# Editing a two-helix minibinder against a YlxM family protein

A histidine sits among the hydrophobic side chains at one end of this site, where the starting binder met it with a tryptophan, a phenylalanine and a glutamate. From there a long, largely nonpolar surface runs along the helices of the target, a YlxM family DNA-binding protein from Kallipyga. None of these binders was made or assayed, so every structure and binding effect here is a prediction.

Target: MDPKIEIGLLLSAYGSLLTDNQEDLMEAYYFNDLSLQEIADNAGISKQAVSDQVRKARTKLRKMEDKVHHVEMVLACQSVIEDLDRTVNELDPENSGRIKALINQLNTILFKERREG

Starting binder, 74 residues: QELVEEEKEMAEEFWKAMNKAQKEIDRLAERAKGGEGSPEEAFPAILEMLEELRDMLLSWRGAFAKFIADEEEQ

In silico complex, binder last:
């Protein structure tokens, strides 16, 4: 799995357990594609300090997942939802709108982002 | 801890229910494809199964949210 996709799922599940600073640095590095040096320049701290915080945050996210395996289960369920969607499309694509809406709701609930508004 | 086990139990129950629903929906689709039923006749059963899955998923998400809230207090 793409490490950026994995980190995204870990942040969605466990990101509130990080400090605000750690969460900001992780977003900059993994989602905004900033280099460690660019992040350091923007934050007014050393590149090593950014690298250390990203590593600490990543380690904490992985430790939580090792305890709970929540993201692992979410991905397994996503696979089944994809199979359901495929089967419903084959059954009757024009008349299955309500069924597809429910399948989309399952997917949305499963992957709902926890960002502050 | 107890919240971790509650979350895992609900996740597994949801996972099992999803696989069971998938098998039943596949059966209904094969029957309709073979002319032994129609998609329209299968829709009420499929909707009911999906609504039950949605309720279970919301319960699992609630259990996970409780776990996270407890961890935030630690």
């Amino acid at each position: 799995m793409d490490p950026k996709i994995e980190i995204g799922l870990l942040l969605s599940a466990y990101g509130s357990l990080l400090t605000d600073n750690q969460e900001d640095l992780m977003e900059a590095y993994y989602f905004n594609d900033l280099s460690l040096q660019e992040i350091a320049d923007n934050a007014g701290i050393s590149k090593q300090a950014v690298s250390d915080q990203v590593r600490k945050a990543r380690t904490k996210l992985r430790k939580m997942e090792d305890k709970v395996h929540h993201v692992e289960m979410v991905l397994a369920c996503q696979s089944v939802i994809e199979d359901l969607d495929r089967t419903v499309n084959e059954l009757d694509p024009e008349n299955s709108g309500r069924i597809k809406a429910l399948i989309n709701q399952l997917n949305t609930i499963l992957f709902k982002e926890r960002r502050e508004g | 801890q107890e919240l971790v086990e509650e979350e895992k139990e609900m996740a597994e129950e949801f996972w099992k229910a999803m696989n069971k629903a998938q098998k039943e929906i596949d059966r209904l689709a094969e029957r309709a494809k073979g002319g032994e039923g129609s998609p329209e006749e299968a829709f009420p059963a499929i909707l009911e199964m999906l609504e039950e899955l949605r309720d279970m998923l919301l319960s699992w998400r609630g259990a996970f949210a409780k776990f996270i809230a407890d961890e935030e207090e630690q």

The binder's second helix ran the length of the site, with its first helix alongside. Each trial edited the best design so far and was compared with it, and edits were carried forward only where noted.

## Trial 1: F14G/F64Y

F14G/F64Y brought a large predicted loss. In helix 1, F14 had rested against target C77, whereas glycine only grazed M73. In helix 2, Y64 kept the phenylalanine's contacts with target A13, Y14 and H70 and added a hydrogen bond to the A13 backbone. The glycine is the likelier culprit, since it removes a ring and favors helix poorly.

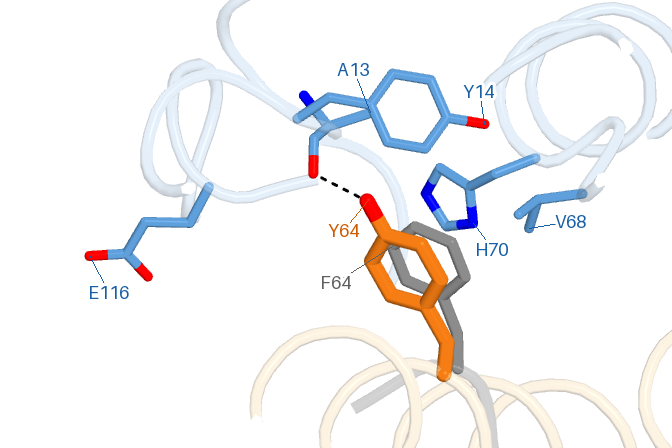
F64Y near target A13, Y14, V68 and H70, with the old side chain gray, the new one orange and target residues blue. Each close-up shows one of several predicted models, with close polar atoms joined by dashes; the discussion ignores those that don't recur across predictions.

## Trial 2: I25R/M56V

With I25R/M56V, predicted affinity was higher, and this became the best design so far. I25, in helix 1, had touched target L84; arginine kept that contact and also reached D83. Its long stem can cover a leucine while its charged tip lies near an acid, which may explain the gain, although no salt bridge was evident. Position 56 had no lasting target contact either way, but an indirect effect remains possible. Binder E7 and K8 lost their hydrogen bonds to the target.

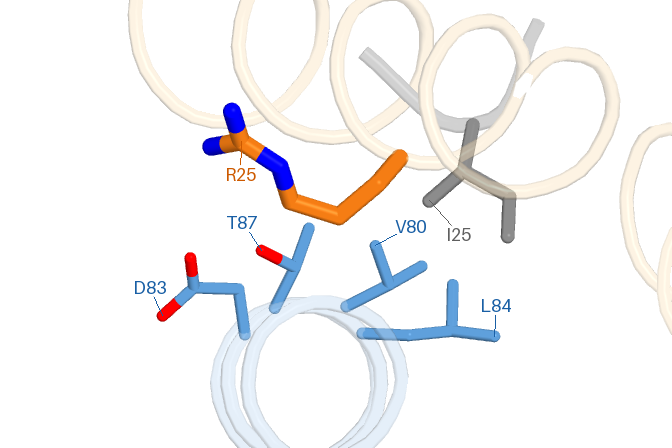
I25R near target V80, D83, L84 and T87, with the old binder overlaid on the new pose.

## Trial 3: R54K/F64D

Computed binding went down sharply with R54K/F64D, and the binder could not be placed reliably. In helix 2, R54 had hydrogen-bonded to target Q105 and touched L106, while F64 had nestled among A13, Y14, V68 and H70. Putting a small carboxylate in that largely nonpolar pocket seems a harsher change than exchanging two basic residues.

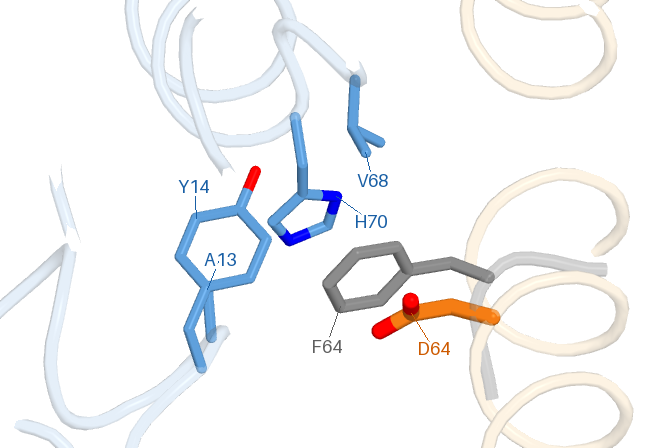
F64D near target A13, Y14, V68 and H70, with the variant overlaid on the earlier pose.

## Trial 4: R54K/L57Y

R54K/L57Y was a better predicted binder, and both edits were carried forward. K54 gave up the hydrogen bond to target Q105 and lay along L106 and I109. One turn away, Y57 met target I109 and L110 as the leucine had, perhaps covering them more fully. Binder I46 and L50 also picked up target V88 and I103, respectively. Neither edit can claim the gain alone, but lysine was evidently acceptable, which points to F64D in trial 3.

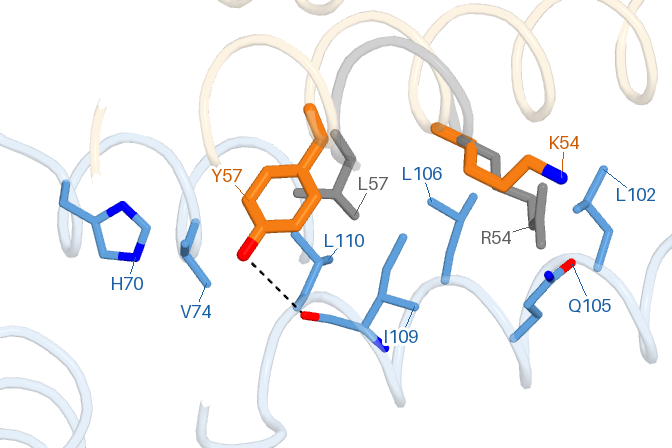
R54K/L57Y near target Q105, L106, I109 and L110.

## Trial 5: L47D/W60H

L47D/W60H was predicted to bind far worse. In helix 2, L47 had leaned on target R98 and I99, but aspartate held neither, despite the arginine's opposite charge. W60 had spanned target V68, H70 and M73, with a hydrogen bond to H70; the smaller histidine lost V68 and that bond. The binder shifted, plausibly because two separate hydrophobic anchors were weakened together.

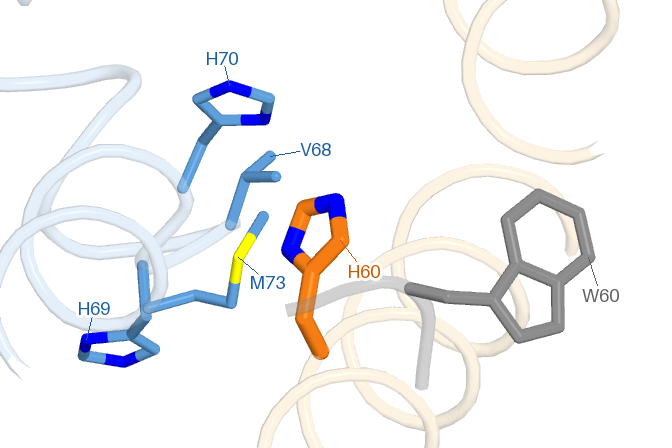
W60H near target V68, H70 and M73, with the old binder overlaid on the new pose.

## Trial 6: F43L/W60H

Predicted affinity was much lower for F43L/W60H. Near the start of helix 2, F43 had filled the space among target V88, L91, D92, S96 and I99, and leucine fell short of L91 and S96. H60 retained only target M73. Both pockets appear to want more bulk, though their shares of the loss cannot be separated.

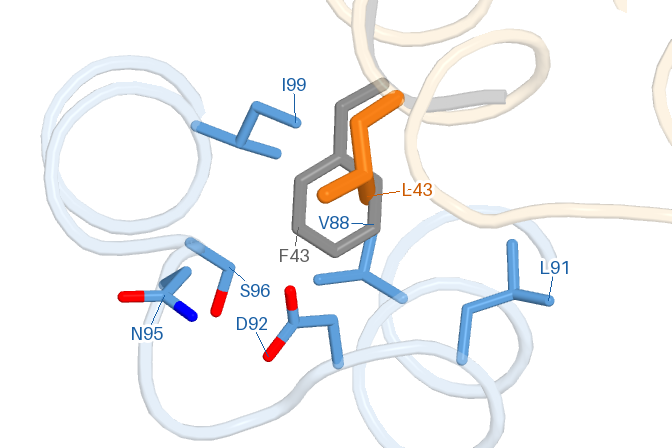
F43L among target V88, L91, D92, S96 and I99.

## Trial 7: L47D/E51R

The pair L47D/E51R gave a large predicted loss. D47 again let go of target R98 and I99, R51 lost the glutamate's contact with L102, and the binder settled differently. Aspartate offers little nonpolar surface, and an arginine at 51 may also be unwelcome near the target's R98.

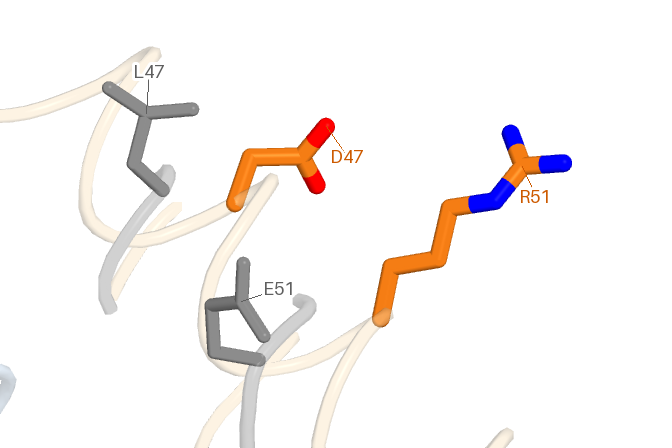
L47D/E51R, with the old binder overlaid on the new pose and no target residue near enough to show.

## Trial 8: L50K/I68G

L50K/I68G was a far poorer predicted binder, with no trustworthy placement. L50, midway along helix 2, had sat amid target L84, L102, I103 and L106, where burying a charge should be costly. Near the helix's end, glycine removed the side chain that had covered target Y14 and L17. Either change could account for the result.

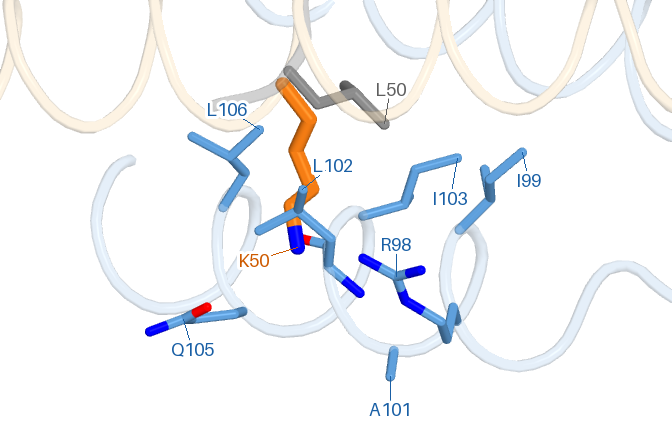
L50K near target L102, I103 and L106, with the variant overlaid on the earlier pose.

## Trial 9: Q22W/K54Q

For Q22W/K54Q, computed binding went down steeply. Q22, in helix 1, had hydrogen-bonded to target D83, and K54 had lain across L106 and I109. The binder moved, and neither replacement kept a stable contact. Tryptophan may be too bulky for a glutamine's place, and glutamine offers a shorter nonpolar stem than lysine or arginine.

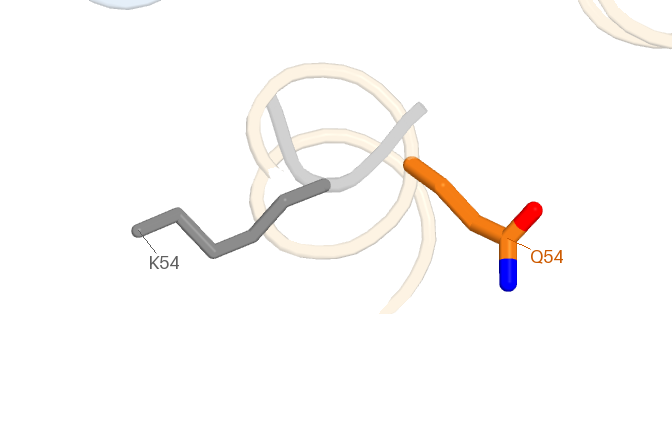
K54Q, with the old binder overlaid on the new pose and no target residue within range.

## Trial 10: L58F/W60R

A large predicted loss followed L58F/W60R. L58 had only brushed target I109, and phenylalanine found no regular partner. R60 formed a salt bridge with target E72 and a hydrogen bond to the H69 backbone, and kept M73, but abandoned V68 and H70. The new polar bonds apparently could not replace the indole's broad face.

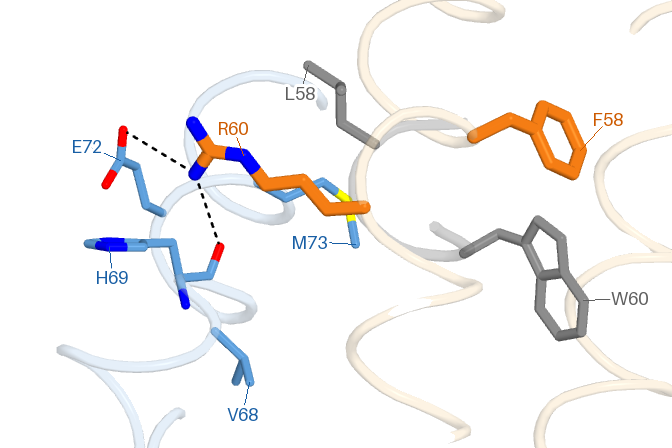
W60R/L58F with target V68, H69, E72 and M73, the old binder overlaid on the new pose.

## Trial 11: F14Q/E51M

F14Q/E51M was predicted to bind worse. F14 had bridged target M73 and C77, while glutamine reached only M73. M51 touched target L102 just as glutamate had, so the lost ring against those sulfur-containing side chains is the more natural explanation.

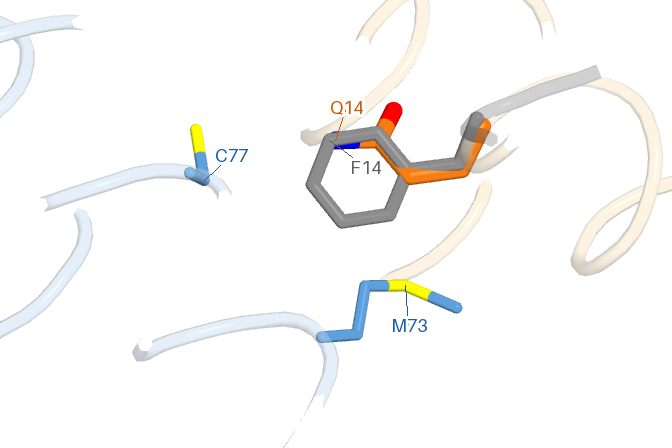
F14Q beside target M73 and C77.

## Trial 12: R25L/I68E

Predicted affinity was lower with R25L/I68E. R25 had contacted target D83 and L84, albeit near the like-charged R86; in the altered pose, leucine merely skimmed I99. E68 lost the isoleucine's hold on target Y14 and L17, a patch that seems ill suited to a carboxylate. The repositioning makes the two effects hard to disentangle.

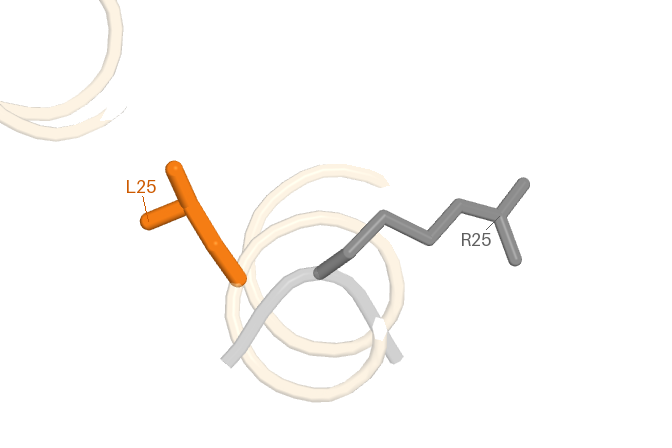
R25L, with the old binder overlaid on the new pose and no target residue close enough to appear.

## Trial 13: L28A/A32V

L28A/A32V left computed binding about the same, and was not kept. Both residues lie late in helix 1. L28 had grazed target T87, and alanine was similarly marginal against L84, T87 and L91. V32 added target E90 to the alanine's contact with L91. This rim looks tolerant, unless the two effects cancelled.

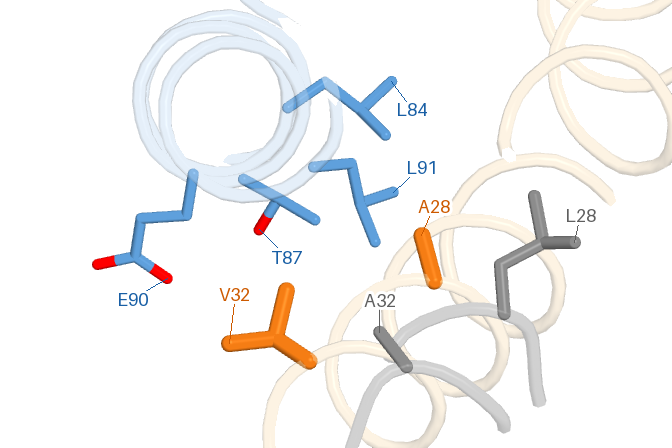
L28A/A32V near target L84, T87, E90 and L91.

## Trial 14: P39L/L53E

P39L/L53E was predicted to bind much worse, and no dependable complex emerged. P39 had met target L91 and D92 at the start of helix 2, a natural place for proline. L53 had faced target C77 in the middle of the interface. Burying glutamate there is a likely cost, though losing the proline may also matter.

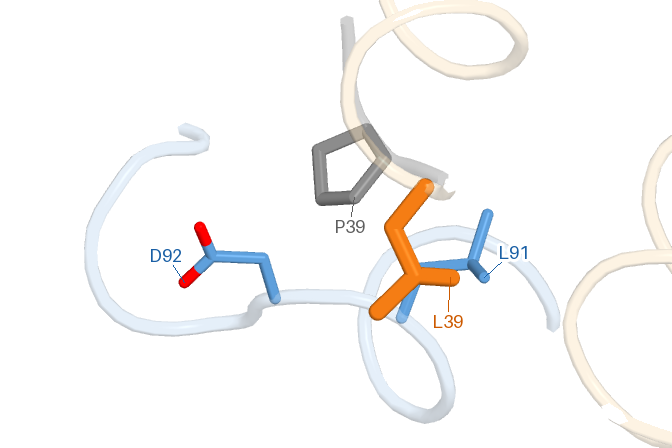
P39L beside target L91 and D92, with the variant overlaid on the earlier pose.

## Trial 15: R25I/L50E

Computed binding went down with R25I/L50E. The restored isoleucine touched target V80, D83 and L84, while E50 kept L102 and L106 but lost L84 and I103. A charge again seemed to suit this hydrophobic center poorly, although undoing the arginine from trial 2 may have contributed.

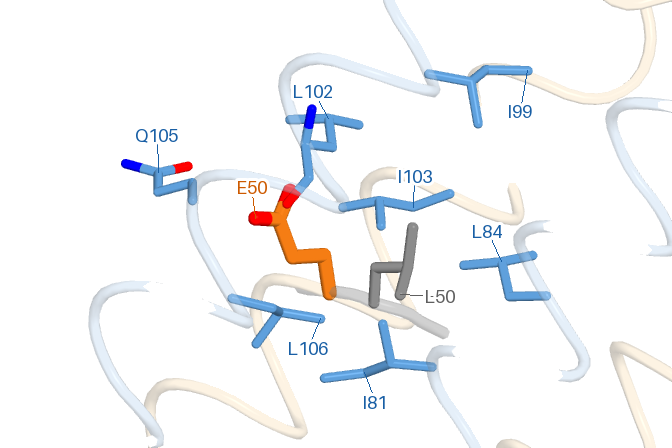
L50E near target L84, L102, I103 and L106.

## Trial 16: I46T/F64Y

Predicted affinity was essentially unchanged by I46T/F64Y, so neither edit was retained. I46, in helix 2, had touched target L84, V88 and I99; threonine kept only I99. Y64 regained the backbone hydrogen bond to target A13 seen in trial 1 and stayed against H70, but left Y14 and V68. The bond may have offset the lost packing, or both edits may be nearly neutral.

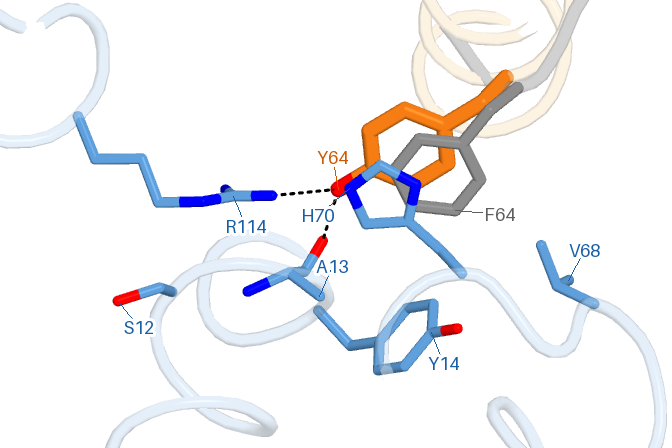
F64Y near target A13, Y14, V68 and H70.

## Trial 17: F43L/F64Y

F43L/F64Y produced a large predicted loss. Y64 kept the phenylalanine's contacts and hydrogen-bonded to both target H70 and the A13 backbone. L43 once more missed target L91 and S96. Because tyrosine was tolerated in trial 16, the smaller side chain at 43 is the probable cause.

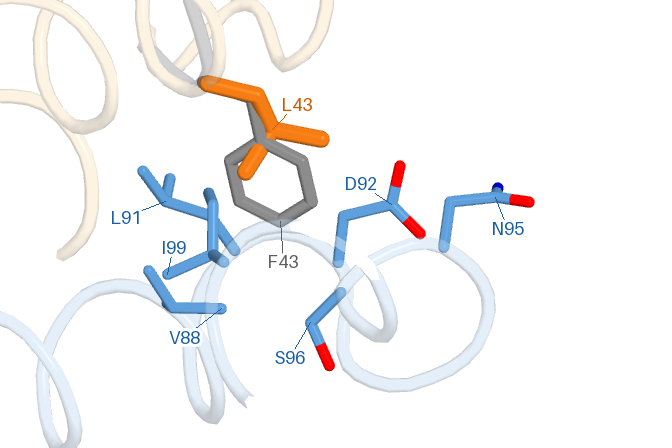
F43L surrounded by target V88, L91, D92, S96 and I99.

## Trial 18: F14H/L47D

F14H/L47D was a much poorer predicted binder. In a changed pose, H14 faced target L106, I109 and L110 instead of M73 and C77, and D47 had no stable partner. Every variant carrying L47D shifted, suggesting that the leucine helps hold the helix in register, though it was never changed alone.

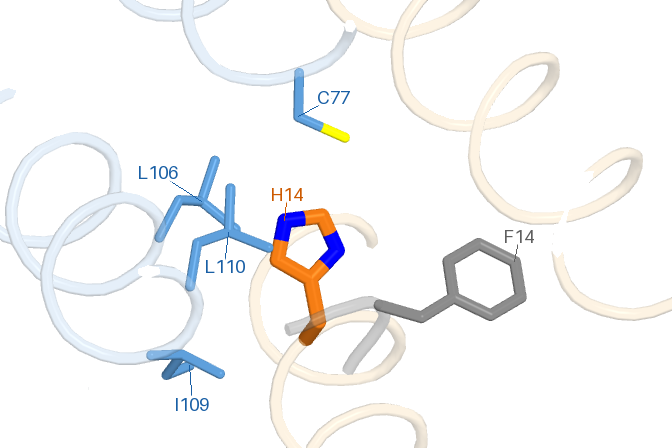
F14H with target C77, L106, I109 and L110, the old binder overlaid on the new pose.

## What this target wants from a binder

The best design overall came from trial 4 and carried I25R/R54K/M56V/L57Y. It was a better predicted binder than the start, with a confidently modelled interface.

Final binder: QELVEEEKEMAEEFWKAMNKAQKERDRLAERAKGGEGSPEEAFPAILEMLEELKDVYLSWRGAFAKFIADEEEQ

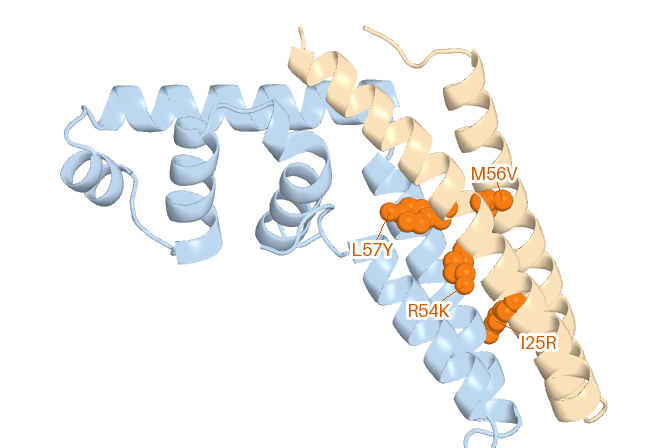
The final complex, with the target pale blue, the binder pale orange and side chains that differ from the start as orange spheres.

Since all edits came in pairs, the preferences at single positions are inferences. The predictions favor a long hydrophobic stripe on binder helix 2, anchored by large aromatics: F43 in the target's V88/L91/I99 pocket, W60 across V68, H70 and M73, and phenylalanine or tyrosine at 64 beside A13. They favor aliphatic side chains at binder positions 47, 50, 53 and 68, facing target I99, I103, C77 and L17, respectively, and a phenylalanine at 14 over M73 and C77.

Along the flanks, the favored combination was R25 and Q22 near target D83, with K54 and Y57 covering L106, I109 and L110. Binder positions 28, 32 and 46 appeared more forgiving. The predictions argue against shrinking the aromatic anchors, putting charges or glycine into the hydrophobic stripe, or trading its packing for a new hydrogen bond or salt bridge.